The target was the pyocin activator protein PrtN from Moraxellaceae.

Target sequence: MTNFNTEQMLIMRYGFTPLIPLDKVASDYLPPLTKTELHRKAKHGQLGFSVVNNGSDGKPAYYVPLASLVAWIDHEIDEANSDHLAMQA

Starting minibinder sequence: MSKLERRKNLLKGLKNLYEGMPEGLKKGYEEIEILKELSKSGDKKLSKKAKKALKLNIKMTKENKEFIGNTSDEAKEFIEFVEEQVEELEKEQ

Modelled complex:
């Protein structure tokens, strides 16, 4: 098992912030998407992590809570560790 | 989203975090220098806030430096492990 501190790495990248702009997270973790497609995926829960809309109905402003990003990355790491494809251990 | 897509997203994110650690540490030292200057301000309220932030930034930067030194090889090995998983998943499509 890796000794991986996800929260510490995310703070190193994004700074001390409870909310990270969705566009920045998408740039780091998702394939290139248009803003329209990114917002549609966020609205429909298709990103795999929780987002918060701090905008109005006609002008969404999506943010990703730091804790949500930590949980998502930790979940994906746990799945990778549980997957026996390359490890065969 | 497929397992392959999720694993590729994880790999991209881990690489960005890992490859960004030296720049993140450098920014920590730069912020410390800025806060040292602000701590010398004649504005007592600004100086007090800067000294509090300076203490936190020194602690965080020290912890980040120790983290990089202690776990860098293990993180690199895990990234290589995830790379192999992506390659295997691509072969199974």
């Amino acid at each position: 098992m890796t000794n991986f501190n996800t929260e510490q790495m995310l703070i190193m990248r994004y700074g001390f912030t409870p909310l990270i702009p969705l566009d920045k997270v998408a740039s780091d973790y998702l394939p290139p998407l248009t803003k329209t497609e990114l917002h549609r995926k966020a609205k429909h829960g298709q990103l795999g992590f929780s987002v918060v809309n701090n905008g109005s109905d006609g002008k969404p402003a999506y943010y990703v809570p730091l804790a949500s990003l930590v949980a998502w990355i930790d979940h994906e790491i746990d799945e990778a560790n549980s997957d026996h494809l390359a490890m065969q251990a | 989203m497929s397992k392959l897509e999720r694993r590729k997203n994880l790999l991209k994110g881990l690489k960005n975090l890992y490859e960004g650690m030296p720049e993140g540490l450098k920014k920590g030292y730069e912020e410390i220098e800025i806060l040292k200057e602000l701590s010398k301000s004649g504005d007592k309220k600004l100086s007090k806030k800067a000294k509090k932030a300076l203490k936190l930034n020194i602690k965080m930067t020290k912890e980040n430096k120790e983290f990089i030194g202690n776990t860098s090889d293990e993180a690199k090995e895990f990234i290589e492990f995830v790379e192999e998983q992506v390659e295997e998943l691509e072969k199974e499509q």

All structures and binding effects described here were predicted by computation rather than measured.

## Variant 1

Ile68→Trp/Glu92→Trp gave a predicted gain in binding over the starting design and became the parent. On binder helix 2, Ile68 had packed against target Met12, whereas Trp68 lay against target Met9, and binder Leu25 now reached Met12. Position 92 made no lasting contact, so the broader hydrophobic surface at 68 was the likelier cause, although neither edit was tested alone.

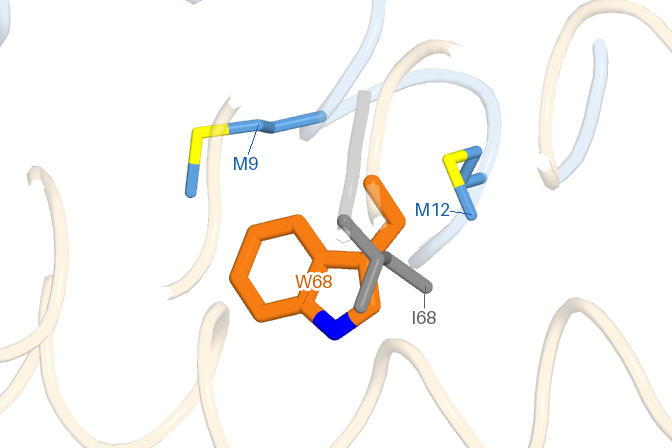
Ile68→Trp, with the old side chain in gray, the new one in orange and target Met9 and Met12 in blue. These views use one predicted model apiece and draw its polar contacts as dashes; the discussion ignores those that don't recur across predictions.

## Variant 2

Pro22→Lys, in helix 1, brought a predicted gain and was carried forward. Neither side chain steadily touched the target, and binder Met21 and Leu25 lost some packing, so the contacts did not explain the gain.

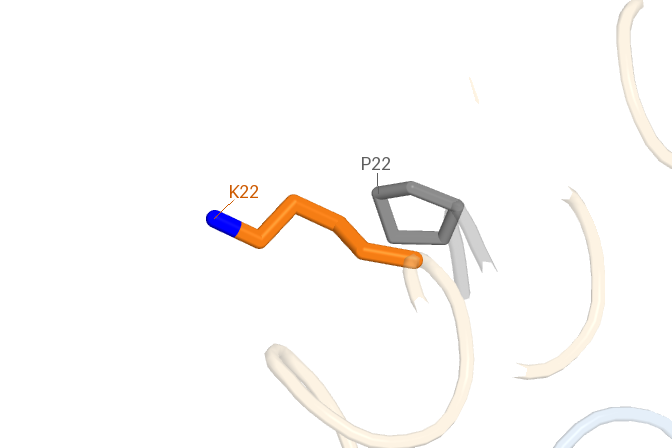
Pro22→Lys, with no target residue near enough to be drawn.

## Variant 3

With Ile32→Asn/Ala75→Leu/Phe81→Met, the design showed a predicted gain and became the new parent. Position 32 stayed off the interface, Leu75 kept alanine's contact with target Phe4, and Met81 kept phenylalanine's contacts with target Ala80 and His84. The larger leucine or the flexible methionine may have fitted better, but their effects were not separated.

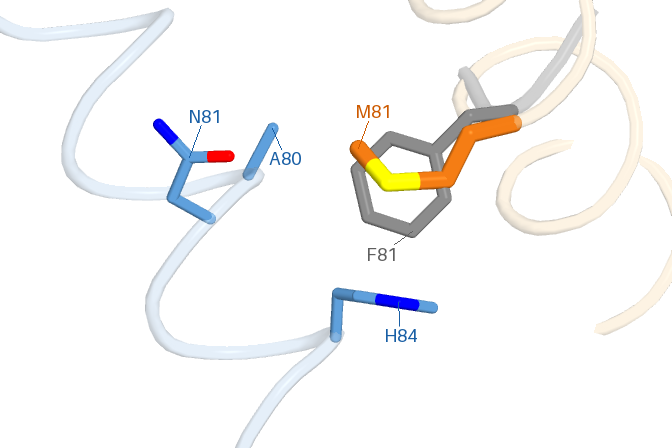
Phe81→Met beside target Ala80, Asn81 and His84.

## Variant 4

Gln85→Glu, in helix 2, left predicted binding essentially unchanged and was not kept. Its hydrogen bond to the target backbone moved from Ala80 to His84, and the glutamate packed against both. Repulsion from nearby target Asp83 may have offset that packing.

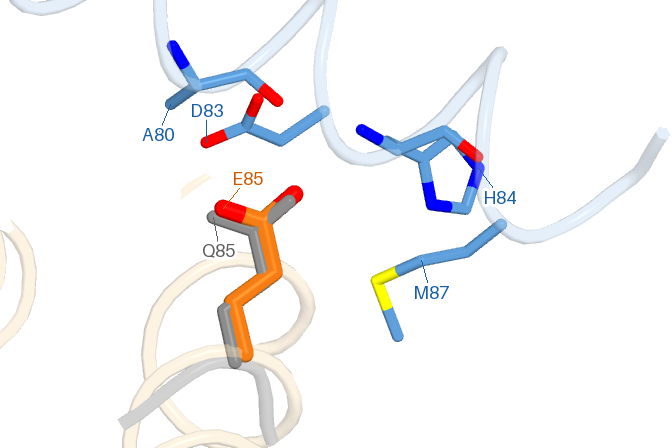
Gln85→Glu with target Ala80, Asp83, His84 and Met87.

## Variant 5

Gly13→Trp/Met81→Thr caused a large predicted loss. Where glycine had only grazed the target, Trp13 bonded to the backbone of target Tyr29 and packed against Tyr29, Trp72, Ile73 and Glu76. Its binder neighbours Lys12 and Asn16 lost hydrogen bonds, suggesting crowding along helix 1. Thr81 also gave up target Ala80.

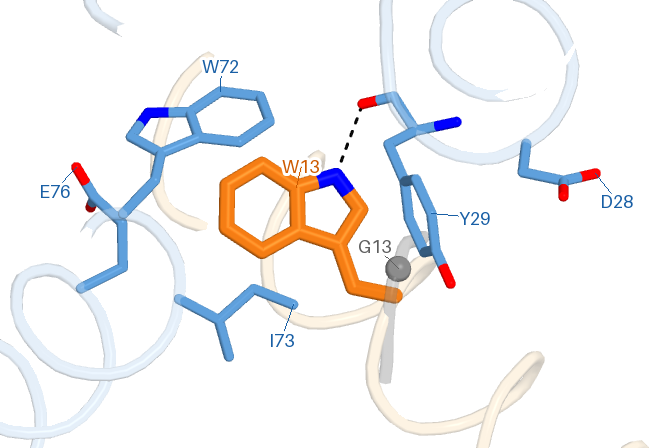
Gly13→Trp among target Asp28, Tyr29, Trp72, Ile73 and Glu76.

## Variant 6

For Lys12→Ile/Phe78→Trp, the predicted loss was large. Lys12 had hydrogen-bonded to the backbone of target Ser27 and Leu30, which an isoleucine side chain cannot do, and Ile12 retained only packing against target Tyr29. Trp78 kept all of phenylalanine's partners. The missing bonds were a plausible cause, though the bulkier ring could also have contributed.

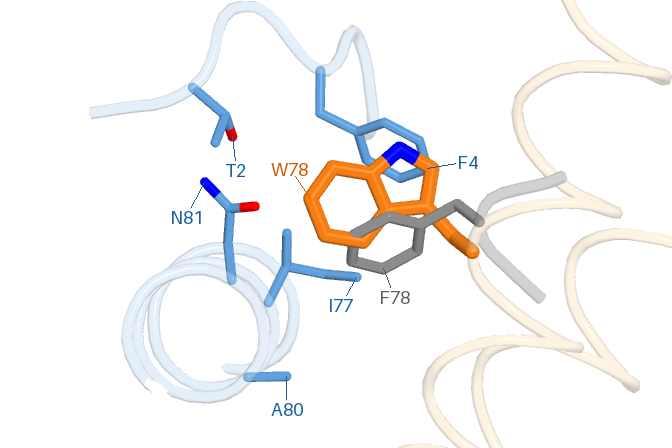
Phe78→Trp with target Thr2, Phe4, Ile77 and Asn81.

## Variant 7

Thr71→Ile/Met81→His/Gln85→Met, all in helix 2, produced a predicted loss. Ile71 only brushed target Phe4, and His81 gave up most of methionine's packing against target Ala80 and His84. Met85 covered that pair but lacked glutamine's hydrogen bond. Any of these changes could have mattered.

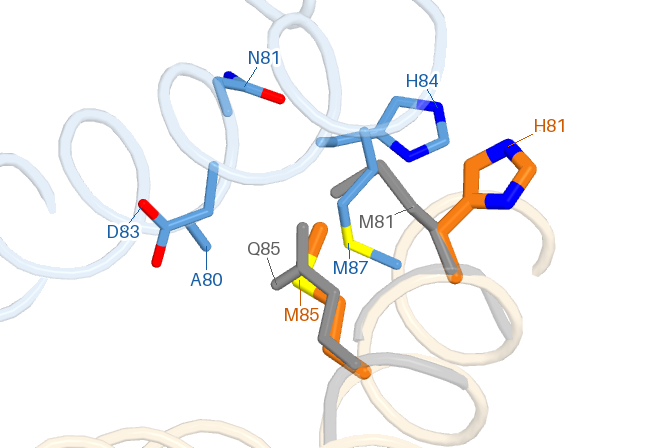
Met81→His/Gln85→Met near target Ala80, Asp83, His84 and Met87.

## Variant 8

Arg6→Tyr/Phe67→Tyr led to a predicted loss. In helix 1, Tyr6 still touched target Glu76 but could not replace arginine's salt bridges to Glu76 and Glu79. Tyr67 gained a hydrogen bond to the backbone of target Asn5 and lost contact with Met12. Removing a positive charge opposite acidic residues probably contributed.

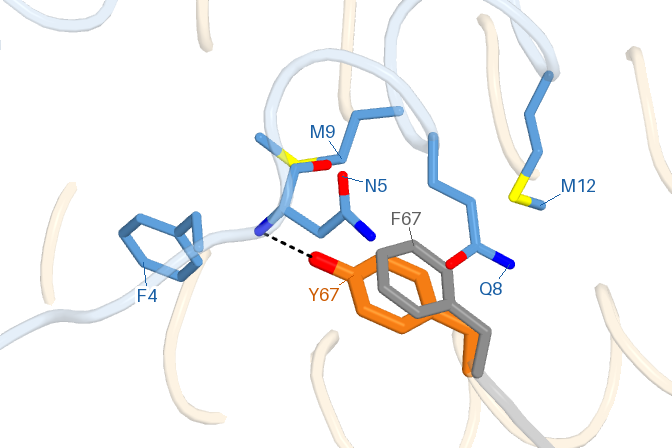
Phe67→Tyr with target Asn5, Gln8, Met9 and Met12.

## Variant 9

Phe67→Lys/Phe78→Pro resulted in a large predicted loss. Phe67 had covered target Asn5, Gln8, Met9 and Met12, of which lysine kept only Gln8. Phe78 had spanned target Thr2, Phe4, Ile77 and Asn81, whereas proline scarcely reached Phe4. The loss likely reflected the missing aromatic packing, perhaps compounded by proline distorting helix 2.

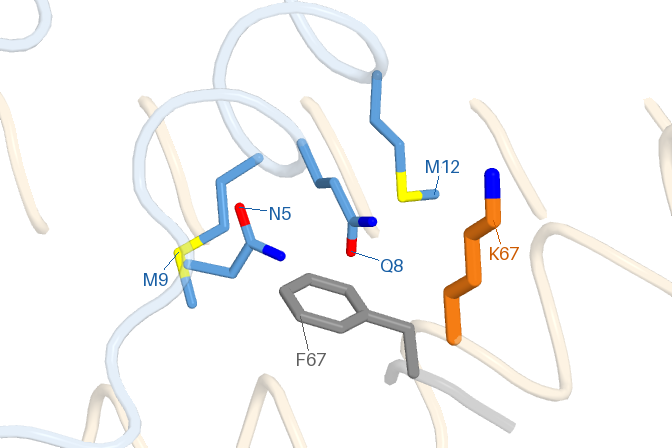
Phe67→Lys facing target Asn5, Gln8, Met9 and Met12.

## Variant 10

Phe67→Leu/Leu75→Arg made no appreciable difference to predicted binding, and the parent stood. Leu67 held on to target Gln8 and Met9, while Arg75 made only glancing contact with target Phe4 and Met9. A smaller hydrophobic residue thus seemed adequate at 67, at least in this pairing.

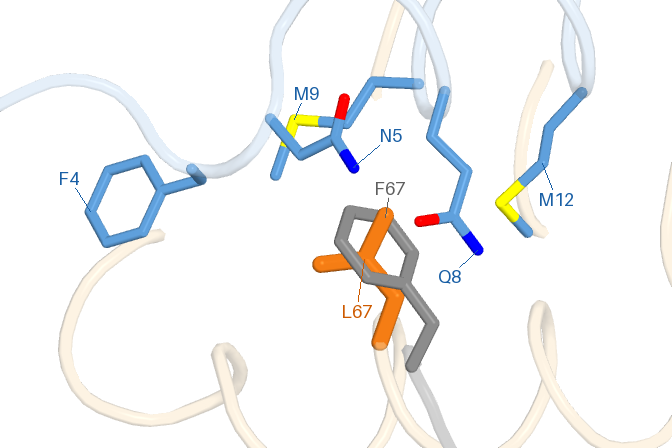
Phe67→Leu beside target Asn5, Gln8, Met9 and Met12.

## Variant 11

Leu10→Arg alone incurred a large predicted loss. Leucine had packed from helix 1 against target Glu76 and Ile77. Arginine formed salt bridges with target Glu76, Glu79 and Asp83 but left Ile77, and binder Lys3 lost its own bridge to Asp83. The new charge pairs apparently could not make up for the hydrophobic contact.

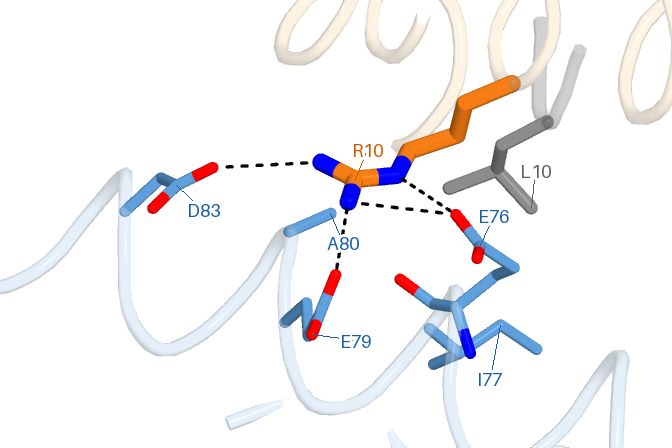
Leu10→Arg with target Glu76, Ile77, Glu79, Ala80 and Asp83.

## Variant 12

Leu10→Pro/Asn64→Ser gave a large predicted loss. Ser64 preserved the contact with target Met12, while Pro10 touched target Glu76 but, like arginine, missed Ile77. This again suggested a need for leucine's packing, although proline may also have disturbed helix 1.

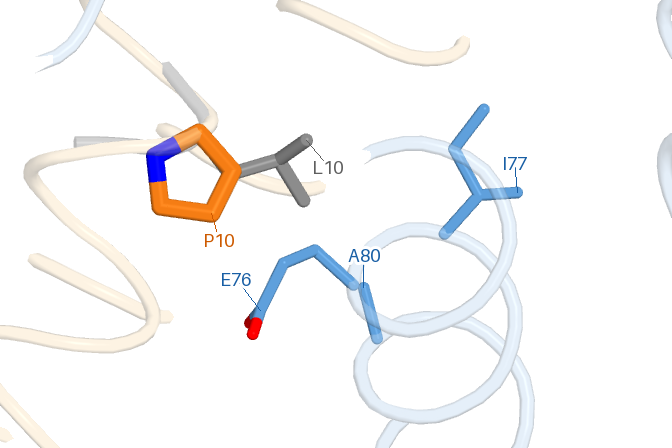
Leu10→Pro near target Glu76, Ile77 and Ala80.

## Variant 13

Phe78→Leu/Gln85→His came out as a predicted loss. Leu78 retained target Phe4 and Ile77 but no longer reached Thr2 or Asn81. His85 packed against target Ala80, Asp83, His84 and Met87 without glutamine's hydrogen bond. That wider packing seemingly failed to compensate for the missing ring, the missing bond or both.

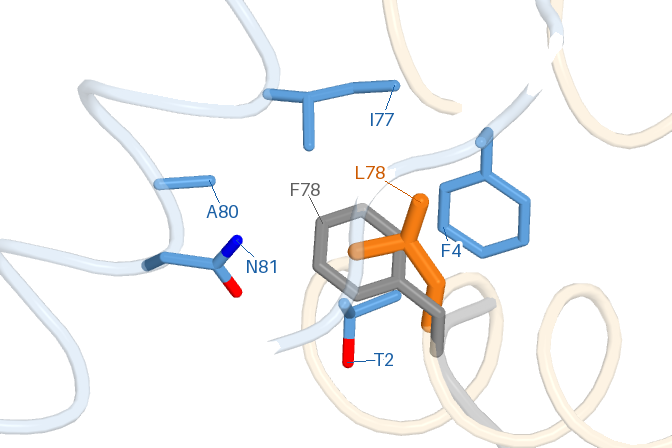
Phe78→Leu with target Thr2, Phe4, Ile77 and Asn81.

## Variant 14

After Ser72→Lys, predicted binding stayed about level, and the edit was not adopted. Neither residue at this helix 2 position had a stable target contact, consistent with the lack of effect.

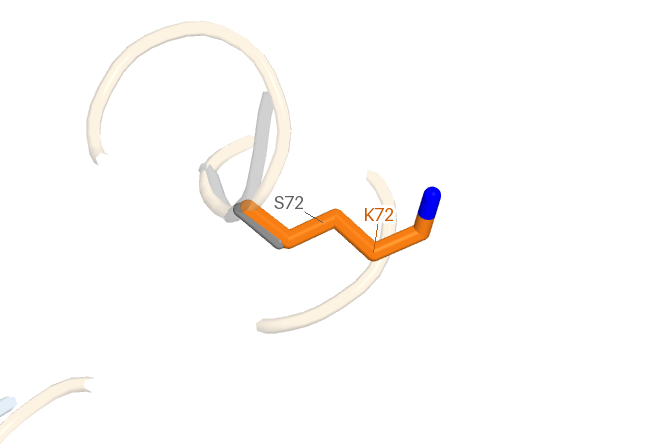
Ser72→Lys, with no target residue close enough to appear.

## Variant 15

Arg7→Lys/Asn16→Thr/Met21→Val, all in helix 1, yielded a predicted loss. Lys7 kept the salt bridge to target Asp83 but not the packing against Ala80, and Val21 still met target Met9 and Met12. Thr16 exchanged hydrogen bonds with target Arg13 and Asp28 for one to the Asp28 backbone. Variants 4 and 10 had shed the same bonds without a net penalty, so their absence alone was an unlikely explanation.

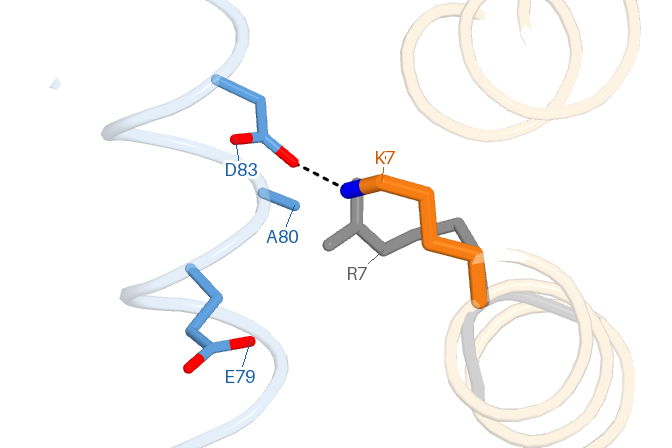
Arg7→Lys beside target Glu79, Ala80 and Asp83.

## Variant 16

Gly20→Tyr/Val82→Trp/Gln85→Val showed a large predicted loss. Tyr20 and Trp82 turned faint contacts into packing against target Arg13 and Ala80, respectively. However, Val85 lost the bond to the Ala80 backbone, and binder Asn16 no longer packed against target Asp28. The two bulky rings may have crowded the interface.

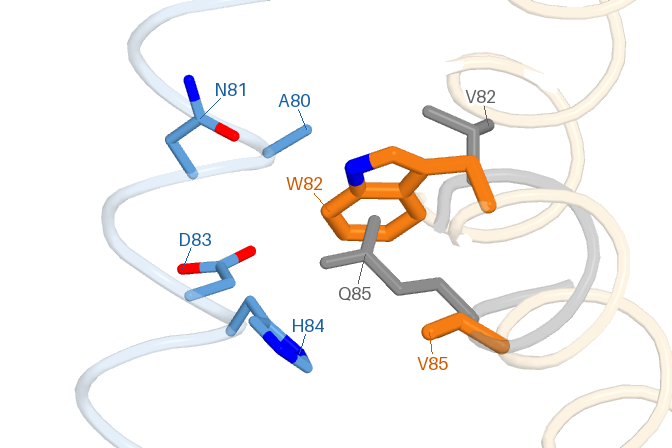
Val82→Trp/Gln85→Val with target Ala80, Asn81, Asp83 and His84.

## Final design and target preferences

Variant 3 was the best design overall, with a large predicted gain over the start. It carried Pro22→Lys/Ile32→Asn/Ile68→Trp/Ala75→Leu/Phe81→Met/Glu92→Trp.

Final sequence: MSKLERRKNLLKGLKNLYEGMKEGLKKGYEENEILKELSKSGDKKLSKKAKKALKLNIKMTKENKEFWGNTSDELKEFIEMVEEQVEELEKWQ

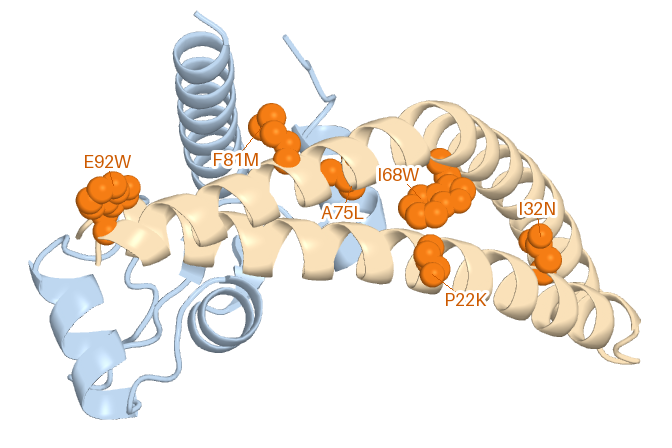
The final complex, with the target in pale blue, the binder in pale orange and side chains that differ from the start as orange spheres.

The predictions favored a hydrophobic binder face, most clearly leucine at 10 against target Ile77. Combined edits also supported phenylalanine at 78 against target Phe4 and Ile77, phenylalanine or leucine at 67 against target Gln8 and Met9, and methionine at 81 against target Ala80 and His84. Around this face, the favored design paired positive side chains at 3, 6 and 7 with the target's acidic Glu76, Glu79 and Asp83, while binder Lys12 and Gln85 hydrogen-bonded to the target backbone.

The predictions disfavored arginine at binder position 10, despite its added salt bridges. Less certainly, because other edits accompanied them, they argued against proline at 10 or 78, bulky aromatics at 13, 20 or 82, and removal of the positive charge at 6 or 12.